Designing a minibinder against a Chloroflexota response regulator domain

The surface that this binder covers has two parts: a helical face with exposed leucines and alanines, edged by glutamates, and a neighboring patch of loops and strand ends where acidic side chains lie near a lysine and an arginine. It belongs to a response regulatory domain-containing protein from a Chloroflexota bacterium. All structures and binding effects described here are computed, and none has been measured.

Target sequence: MSRARVLLLEDDMALRGLLHEALVAEDFDVLGFENVEDLRAAAADGGGDIIVADFWGGGQRTLLDSDRQEIQDLARMLPMILLTGRIWAAETSADELGARALIRKPFDLDDLLQTVEQIVQS

Starting binder, 70 residues: QEEIKKIFMRKFKKIEKYIENNPDIEVVEEEAAMVIYSIGKEYGLSSKEVAELFRFFFKIIKEILKRKRQ

Predicted starting complex, target first:
């Protein structure tokens, strides 16, 4: 019996695979996505309990208004954890984006896993 | 396994030099992820074994970044 179902958004195949494996090792059920459209469809079908996303602001110093709106829309559908190493993360907060957590890279894998557990048990 | 960690460390040495020349954490993470993922596939590692390599990698990255700041 899995602890919860994580909808994982990450466009880099190798990193998506590693995060997938790390979550599965902790008995989470994981569905991986490389784009927002497929993630949104799965969330709308009731296909998950939490979103973990590493996606927005590739080379950008600030989030585009469209990216901010996209994050906020997804966060209204499901609890959301954002992962990022980008500068924009220092100029905003999880609350401003509607997310439950904003985790900056480099991060401790155990901190991510604990955050997922805390959110799904609340 | 000791042999898997040794293989990882040999491949990671190239990434360490890259970090010294280009400190973009997103690029470093993606390069390291590819190395770990390929080792996991090549040697048939379990999810728990892959997660342990992932943890090992983050310890190394944190140590490199700490040294670079000094």
């Amino acid at each position: 019996m899995s602890r919860a179902r994580v909808l994982l958004l990450e466009d880099d195949m190798a990193l998506r695979g590693l995060l997938h494996e790390a979550l599965v090792a902790e008995d989470f059920d994981v569905l991986g996505f490389e784009n927002v459209e497929d993630l949104r469809a799965a969330a709308a079908d009731g296909g998950g309990d939490i979103i973990v996303a590493d996606f927005w602001g590739g080379g950008q110093r600030t989030l585009l208004d469209s990216d901010r709106q996209e994050i906020q829309d997804l966060a209204r559908m499901l609890p959301m954890i954002l992962l990022t190493g980008r500068i924009w993360a220092a100029e905003t907060s999880a609350d401003e984006l509607g997310a439950r957590a904003l985790i900056r890279k480099p991060f401790d894998l155990d901190d991510l896993l604990q955050t997922v557990e805390q959110i799904v048990q609340s | 396994q000791e042999e898997i960690k040794k293989i990882f460390m040999r491949k990671f040495k190239k990434i360490e030099k890259y970090i010294e020349n280009n400190p973009d954490i997103e690029v470093v993470e993606e390069e390291a992820a590819m190395v770990i993922y390929s080792i996991g596939k090549e040697y048939g590692l379990s999810s728990k074994e892959v997660a342990e390599l992932f943890r090992f990698f983050f310890k190394i990255i944190k140590e490199i970044l700490k040294r670079k700041r000094q």

The binder's second helix runs from target Gly85, Arg86 and Lys105 toward Ala14, Leu15 and Leu18. Its third helix crosses target Glu21 and Ala22 and the stretch from Pro106 to Asp110. Each variant is made from, and compared with, the best design so far, called the incumbent.

In the presence of E29R, predicted binding appears greatly diminished. Binder Glu29, in the second helix, lies against target Leu15 and forms a salt bridge with Lys105, close to Asp54. Arginine yields no reliable pose, so its contacts are unknown. A long, positive side chain may fit poorly beside the target's lysine.

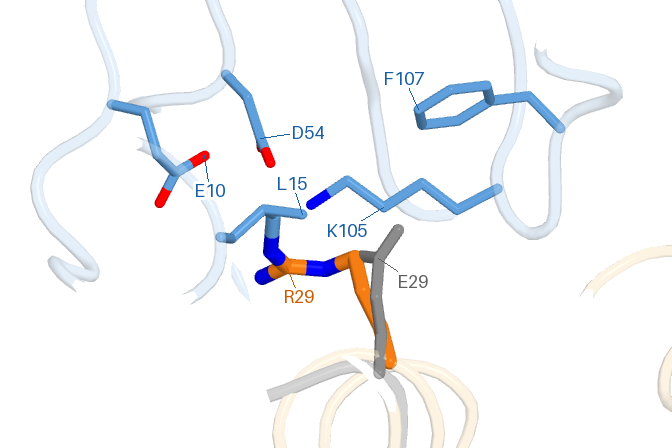
E29R near target Leu15, Asp54 and Lys105, with the old side chain gray, the new one orange and target residues blue. Only one of the repeated predictions is pictured each time, with dashes for its possible hydrogen bonds; the discussion ignores those that don't recur across predictions.

After A51M and I61Y together, modelled binding deteriorates. Both swaps are in the third helix. Binder Ala51 touches target Ala22, while methionine also reaches Leu18 and Glu21. Binder Tyr61 rests on target Pro106, which isoleucine only grazes. Meanwhile binder Ser47 and Val50 lose their packing against target Glu21. Methionine may crowd its neighbors away, though the two swaps cannot be judged separately.

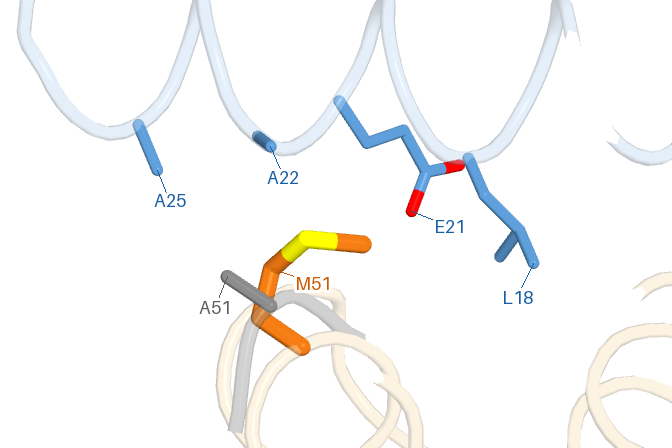
A51M with target Leu18, Glu21, Ala22 and Ala25.

The predicted interface for R55Q is likely far worse than the incumbent's. Binder Arg55, in the third helix, makes salt bridges to target Glu26 and Asp110 and leans on Leu109. With glutamine, the binder cannot be placed with confidence. A shorter, neutral side chain cannot form those bridges, which suggests that the positive charge helps anchor this helix.

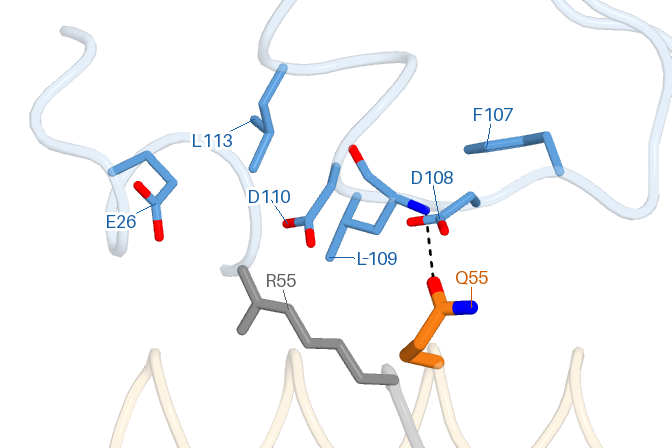
R55Q with target Glu26, Leu109 and Asp110.

With E29Q, expected binding stays put. Glutamine gives up the salt bridge to target Lys105 and the contact with Leu15, but it also removes a negative charge near Asp54. It lies against target Pro106 and Phe107 and hydrogen bonds to the latter's backbone. The gains and losses plausibly cancel, and the starting design remains the incumbent.

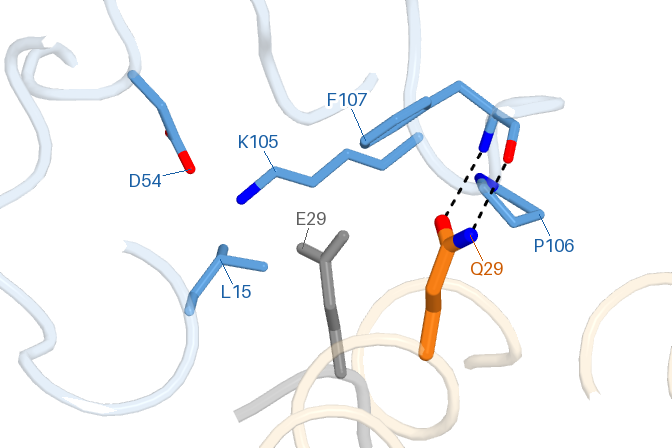
E29Q with target Asp54, Lys105, Pro106 and Phe107.

The prediction for A33T with I36V places the pair below the incumbent. In the second helix, binder Ala33 nestles among target Ala14, Leu15 and Leu18, whereas threonine keeps only Leu18. Binder position 36 touches target Leu18 as either isoleucine or valine. A branched side chain may sit badly where a methyl group fits, but either swap could be responsible.

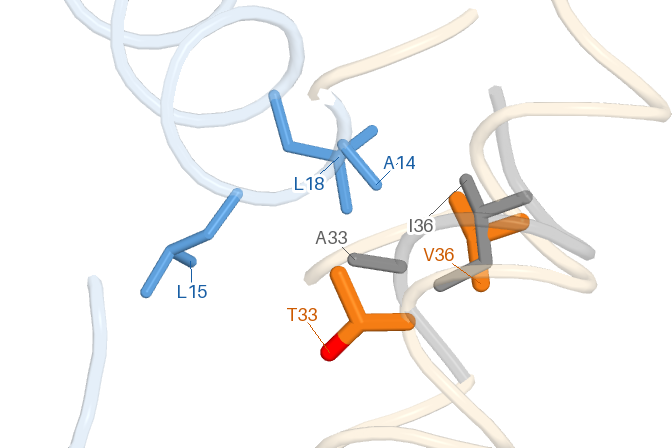
A33T and I36V with target Ala14, Leu15 and Leu18.

In the presence of E30D, computed binding appears unaffected. Binder Glu30, in the second helix, rests against target Asp12 despite their shared charge. Aspartate does the same and is also near target Glu10. Shortening the side chain presumably leaves the repulsion unresolved.

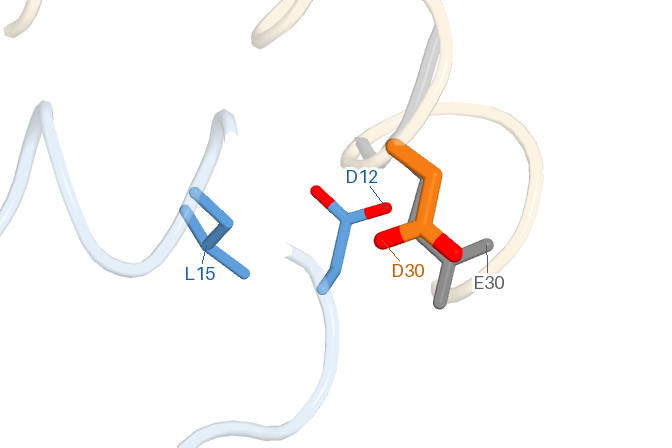
E30D with target Asp12 and Leu15.

After E29T, predicted binding improves. Threonine keeps the contact with target Leu15 while shedding both the salt bridge to Lys105 and the like charge near Asp54. Elsewhere, binder Phe54 trades target Ala22 for Phe107. Since neutral glutamine brings no gain at position 29, removing the charge is probably only part of the explanation, and a compact side chain that still meets the leucine may matter too. E29T is carried forward in the new incumbent.

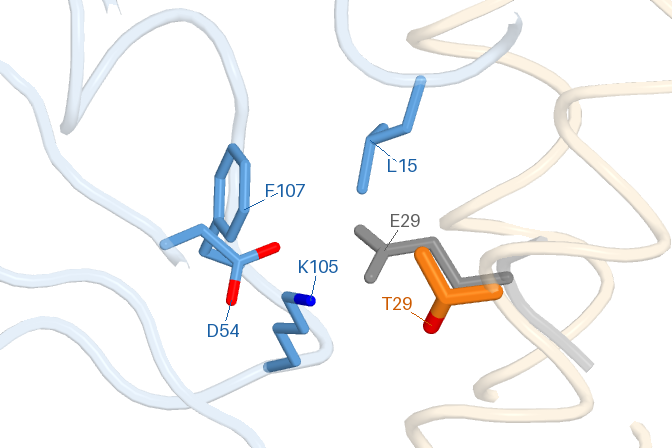
E29T with target Leu15, Asp54, Lys105 and Phe107.

The modelled interface for E30Y is likely worse than the incumbent's. Tyrosine removes a negative charge from beside target Glu10, Asp11 and Asp12, keeps touching Asp12 and adds Leu15, while binder Tyr37 loses target Met13. These contacts do not readily explain the decline, although a bulky ring may be awkward beside carboxylates that need water.

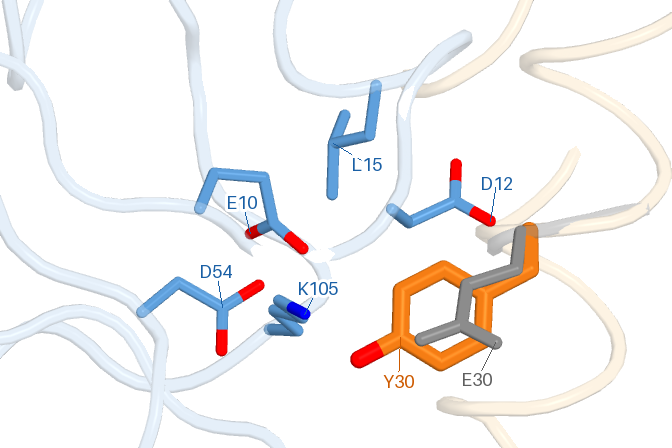
E30Y with target Glu10, Asp12 and Leu15.

With E26A, expected binding goes down. Binder Glu26, early in the second helix, forms a salt bridge with target Lys105, hydrogen bonds to the backbone of Gly85 and lies against Arg86. Alanine retains only a packing contact with Gly85. The glutamate's interactions seem to outweigh the cost of sitting near target Asp54.

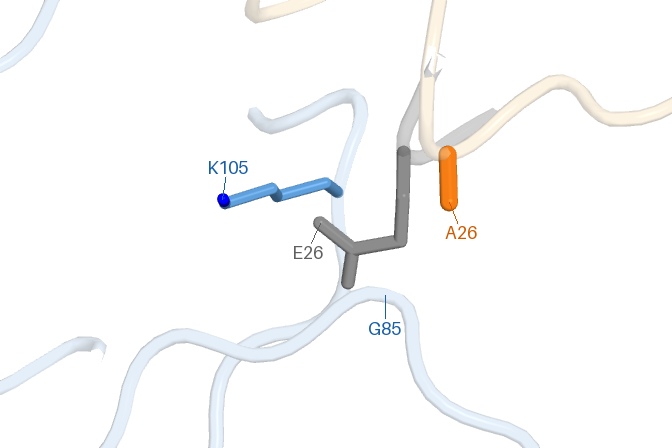
E26A with target Gly85 and Lys105, the old binder overlaid on the new pose.

The prediction for E30K places it level with the incumbent. Lysine still touches target Asp12 and removes the like-charge pairing, yet it forms no salt bridge. Reversing a charge beside an acidic patch evidently need not help, perhaps because water screens the charges here.

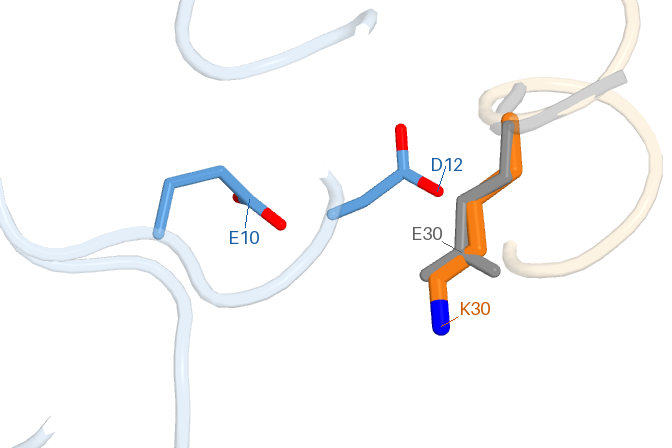
E30K with target Glu10 and Asp12.

In the presence of I36F and Y37W, modelled binding appears unchanged. In the second helix, binder Phe36 meets target Leu18 just as isoleucine does. Binder Trp37 keeps the tyrosine's contacts with target Met13 and Ala14 and spreads onto Gly17, Leu18 and Glu21. The wider coverage brings no net benefit, for reasons the contacts do not reveal, and neither swap is kept.

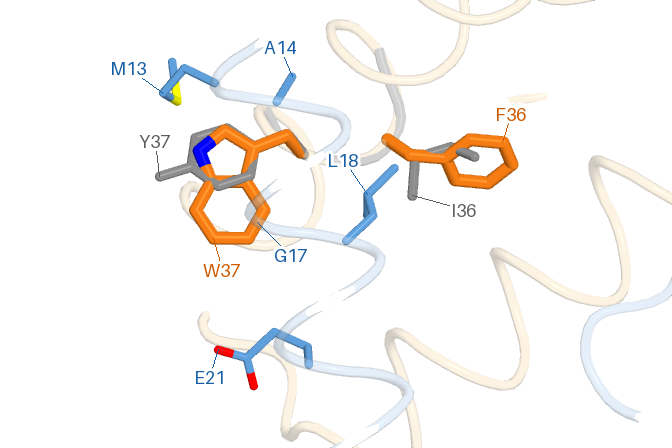
Y37W and I36F with target Met13, Ala14, Gly17, Leu18 and Glu21.

After K62M, computed binding remains comparable. Binder Lys62, in the third helix, touches target Pro106, and methionine reaches both Pro106 and Phe107. The hydrocarbon portion of lysine may already supply most of the useful packing.

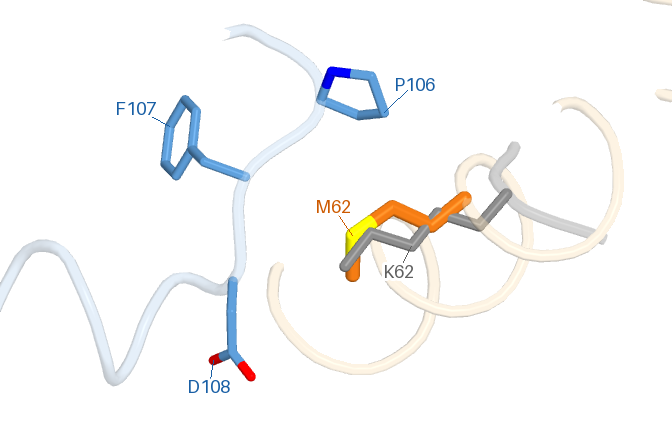
K62M with target Pro106, Phe107 and Asp108.

The predicted interface for A33I with K48N is likely much worse than the incumbent's. Before the swaps, binder Ala33 fits against target Ala14, Leu15 and Leu18, and binder Lys48, in the third helix, hydrogen bonds to the backbone of target Ala25. Afterward, no trustworthy arrangement of the complex emerges. Both variants that enlarge position 33 fare poorly, which suggests limited room, but each carries a second swap that could be to blame.

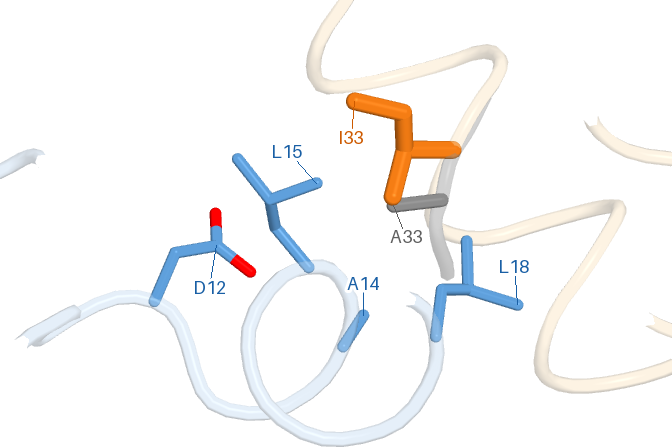
A33I with target Ala14, Leu15 and Leu18.

With E26T, expected binding drops. Threonine only brushes target Gly85 and Arg86, and both the backbone hydrogen bond and the salt bridge to Lys105 disappear. Binder Thr29 also loses target Leu15. As with alanine, the likely problem is that the replacement lacks glutamate's reach and charge.

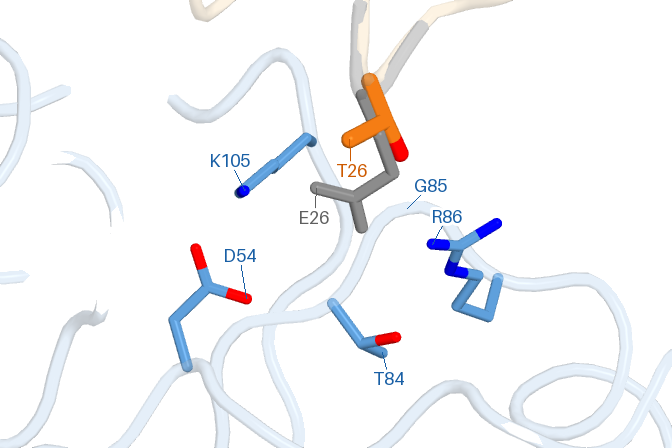
E26T with target Gly85, Arg86 and Lys105.

The prediction for F54M puts it on a par with the incumbent. From the third helix, binder Phe54 sits among target Leu18, Leu19, Phe107 and Leu109. Methionine keeps Leu18 and Leu109, so a flexible hydrophobic side chain appears able to stand in for the ring. The incumbent retains phenylalanine.

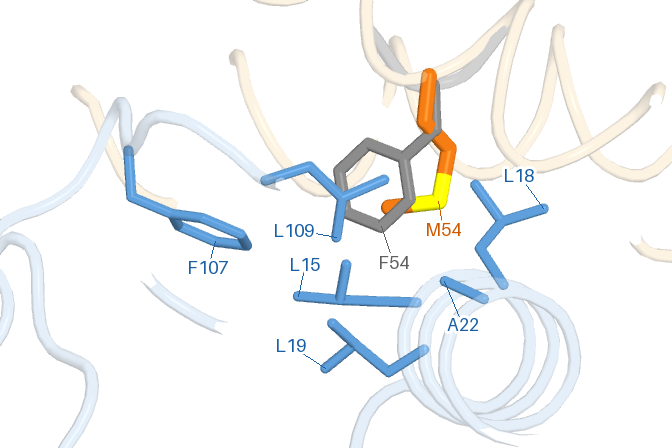
F54M with target Leu18, Leu19, Phe107 and Leu109.

In the presence of E26T and E30H, computed binding appears diminished. Binder His30 makes hydrogen bonds to target Asp12 and Lys105, but binder Thr26 scarcely reaches target Gly85 and again lacks the glutamate's polar contacts. Because E26T is also unfavorable alone, the simplest reading is that the histidine's new bonds fail to compensate.

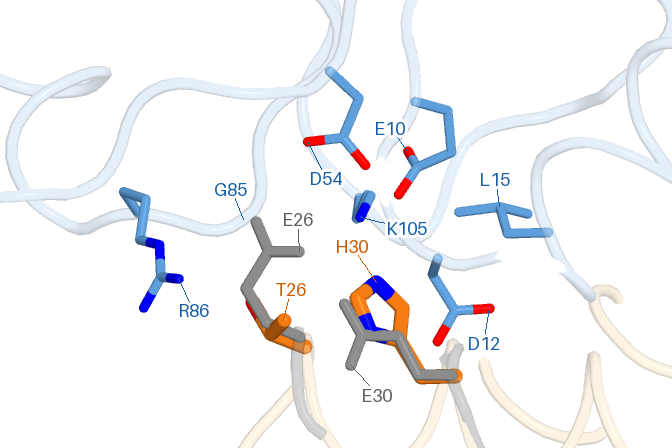
E26T and E30H with target Asp12, Gly85, Arg86 and Lys105.

After A51F, modelled binding deteriorates sharply. The ring touches target Glu21, Ala25 and Leu109 as well as the alanine's partner, Ala22. However, binder Ser47 loses its hydrogen bond to target Glu21, and binder Met34 and Tyr37 lose target Ala14 and Met13, respectively. As the methionine variant also suggests, bulk at position 51 may act as a wedge, gaining local contacts while disturbing the wider fit.

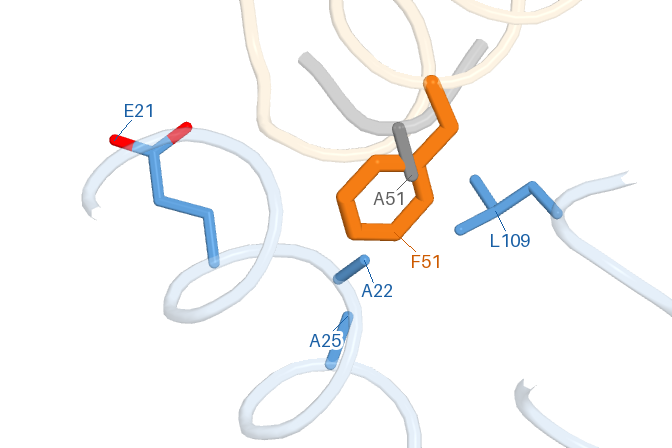
A51F with target Glu21, Ala22, Ala25 and Leu109.

The predicted interface for M34L is likely about equal to the incumbent's. At this second-helix position, methionine and leucine both rest on target Ala14, and no other contact changes. Either hydrophobic side chain seems adequate.

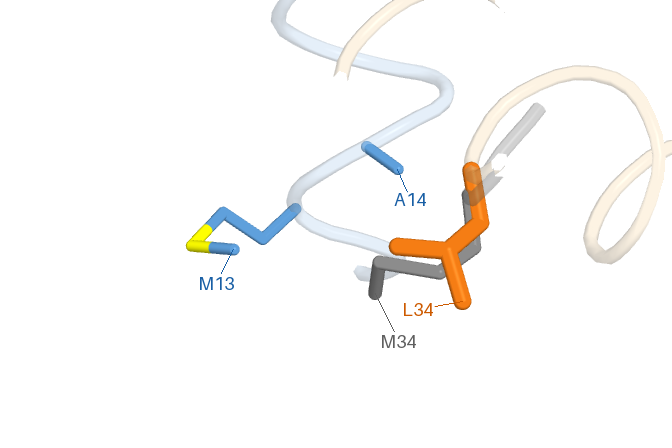
M34L with target Met13 and Ala14.

With I25P and F54Y, expected binding goes up. Binder Pro25 keeps the isoleucine's contacts with target Gly85 and Lys105 but gives up Pro106. It sits at the start of the second helix, where proline is often well tolerated. Binder Tyr54 loses target Leu19, stays against Leu18, Phe107 and Leu109, and adds a hydrogen bond to the Phe107 backbone. Elsewhere, binder Glu26 gains a salt bridge to target Arg86, and binder Phe57 and Phe58 pick up target Pro106 and Asp108, respectively. The new polar contacts may explain the gain, but neither swap can be credited alone. Both are carried forward.

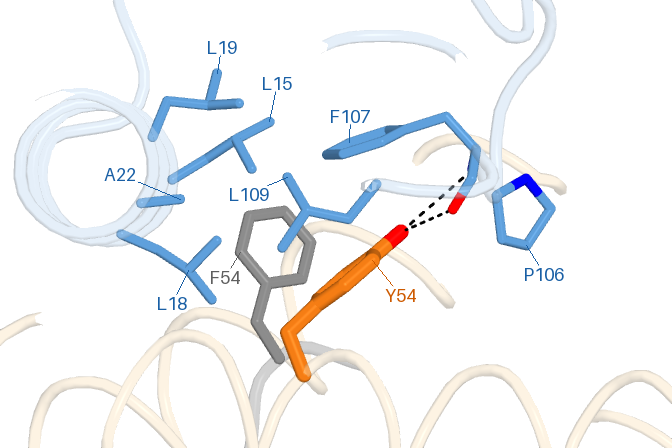
F54Y with target Leu18, Leu19, Phe107 and Leu109.

The best design overall carries I25P, E29T and F54Y. It is predicted to bind far better than the starting design, and its interface is modelled with confidence.

Final binder: QEEIKKIFMRKFKKIEKYIENNPDPEVVTEEAAMVIYSIGKEYGLSSKEVAELYRFFFKIIKEILKRKRQ

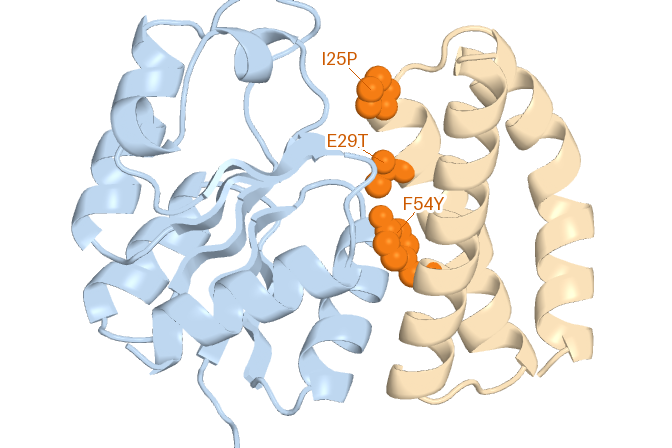
The whole final complex, with the target pale blue, the binder pale orange and the side chains changed by I25P, E29T and F54Y as orange spheres.

The predictions favor a binder with charged anchors on either side of a closely fitted hydrophobic center. Binder position 26 is best served by a glutamate that reaches target Lys105, Arg86 and the Gly85 backbone, and position 55 by an arginine near target Asp110. Between them, compact, neutral threonine is preferred at binder position 29, against target Leu15. Binder position 54 suits a sizable side chain that packs against target Leu18 and Leu109, with tyrosine favored when paired with proline at position 25.

Binder positions 34, 36, 37 and 62 accept the hydrophobic swaps tried without a clear gain, and position 30 accepts either charge but fares worse with tyrosine. The predictions argue against replacing either anchor with a shorter, neutral residue, against arginine at position 29, and against bulk at position 51 and probably 33, where alanine appears to let the binder's helices lie close to the target.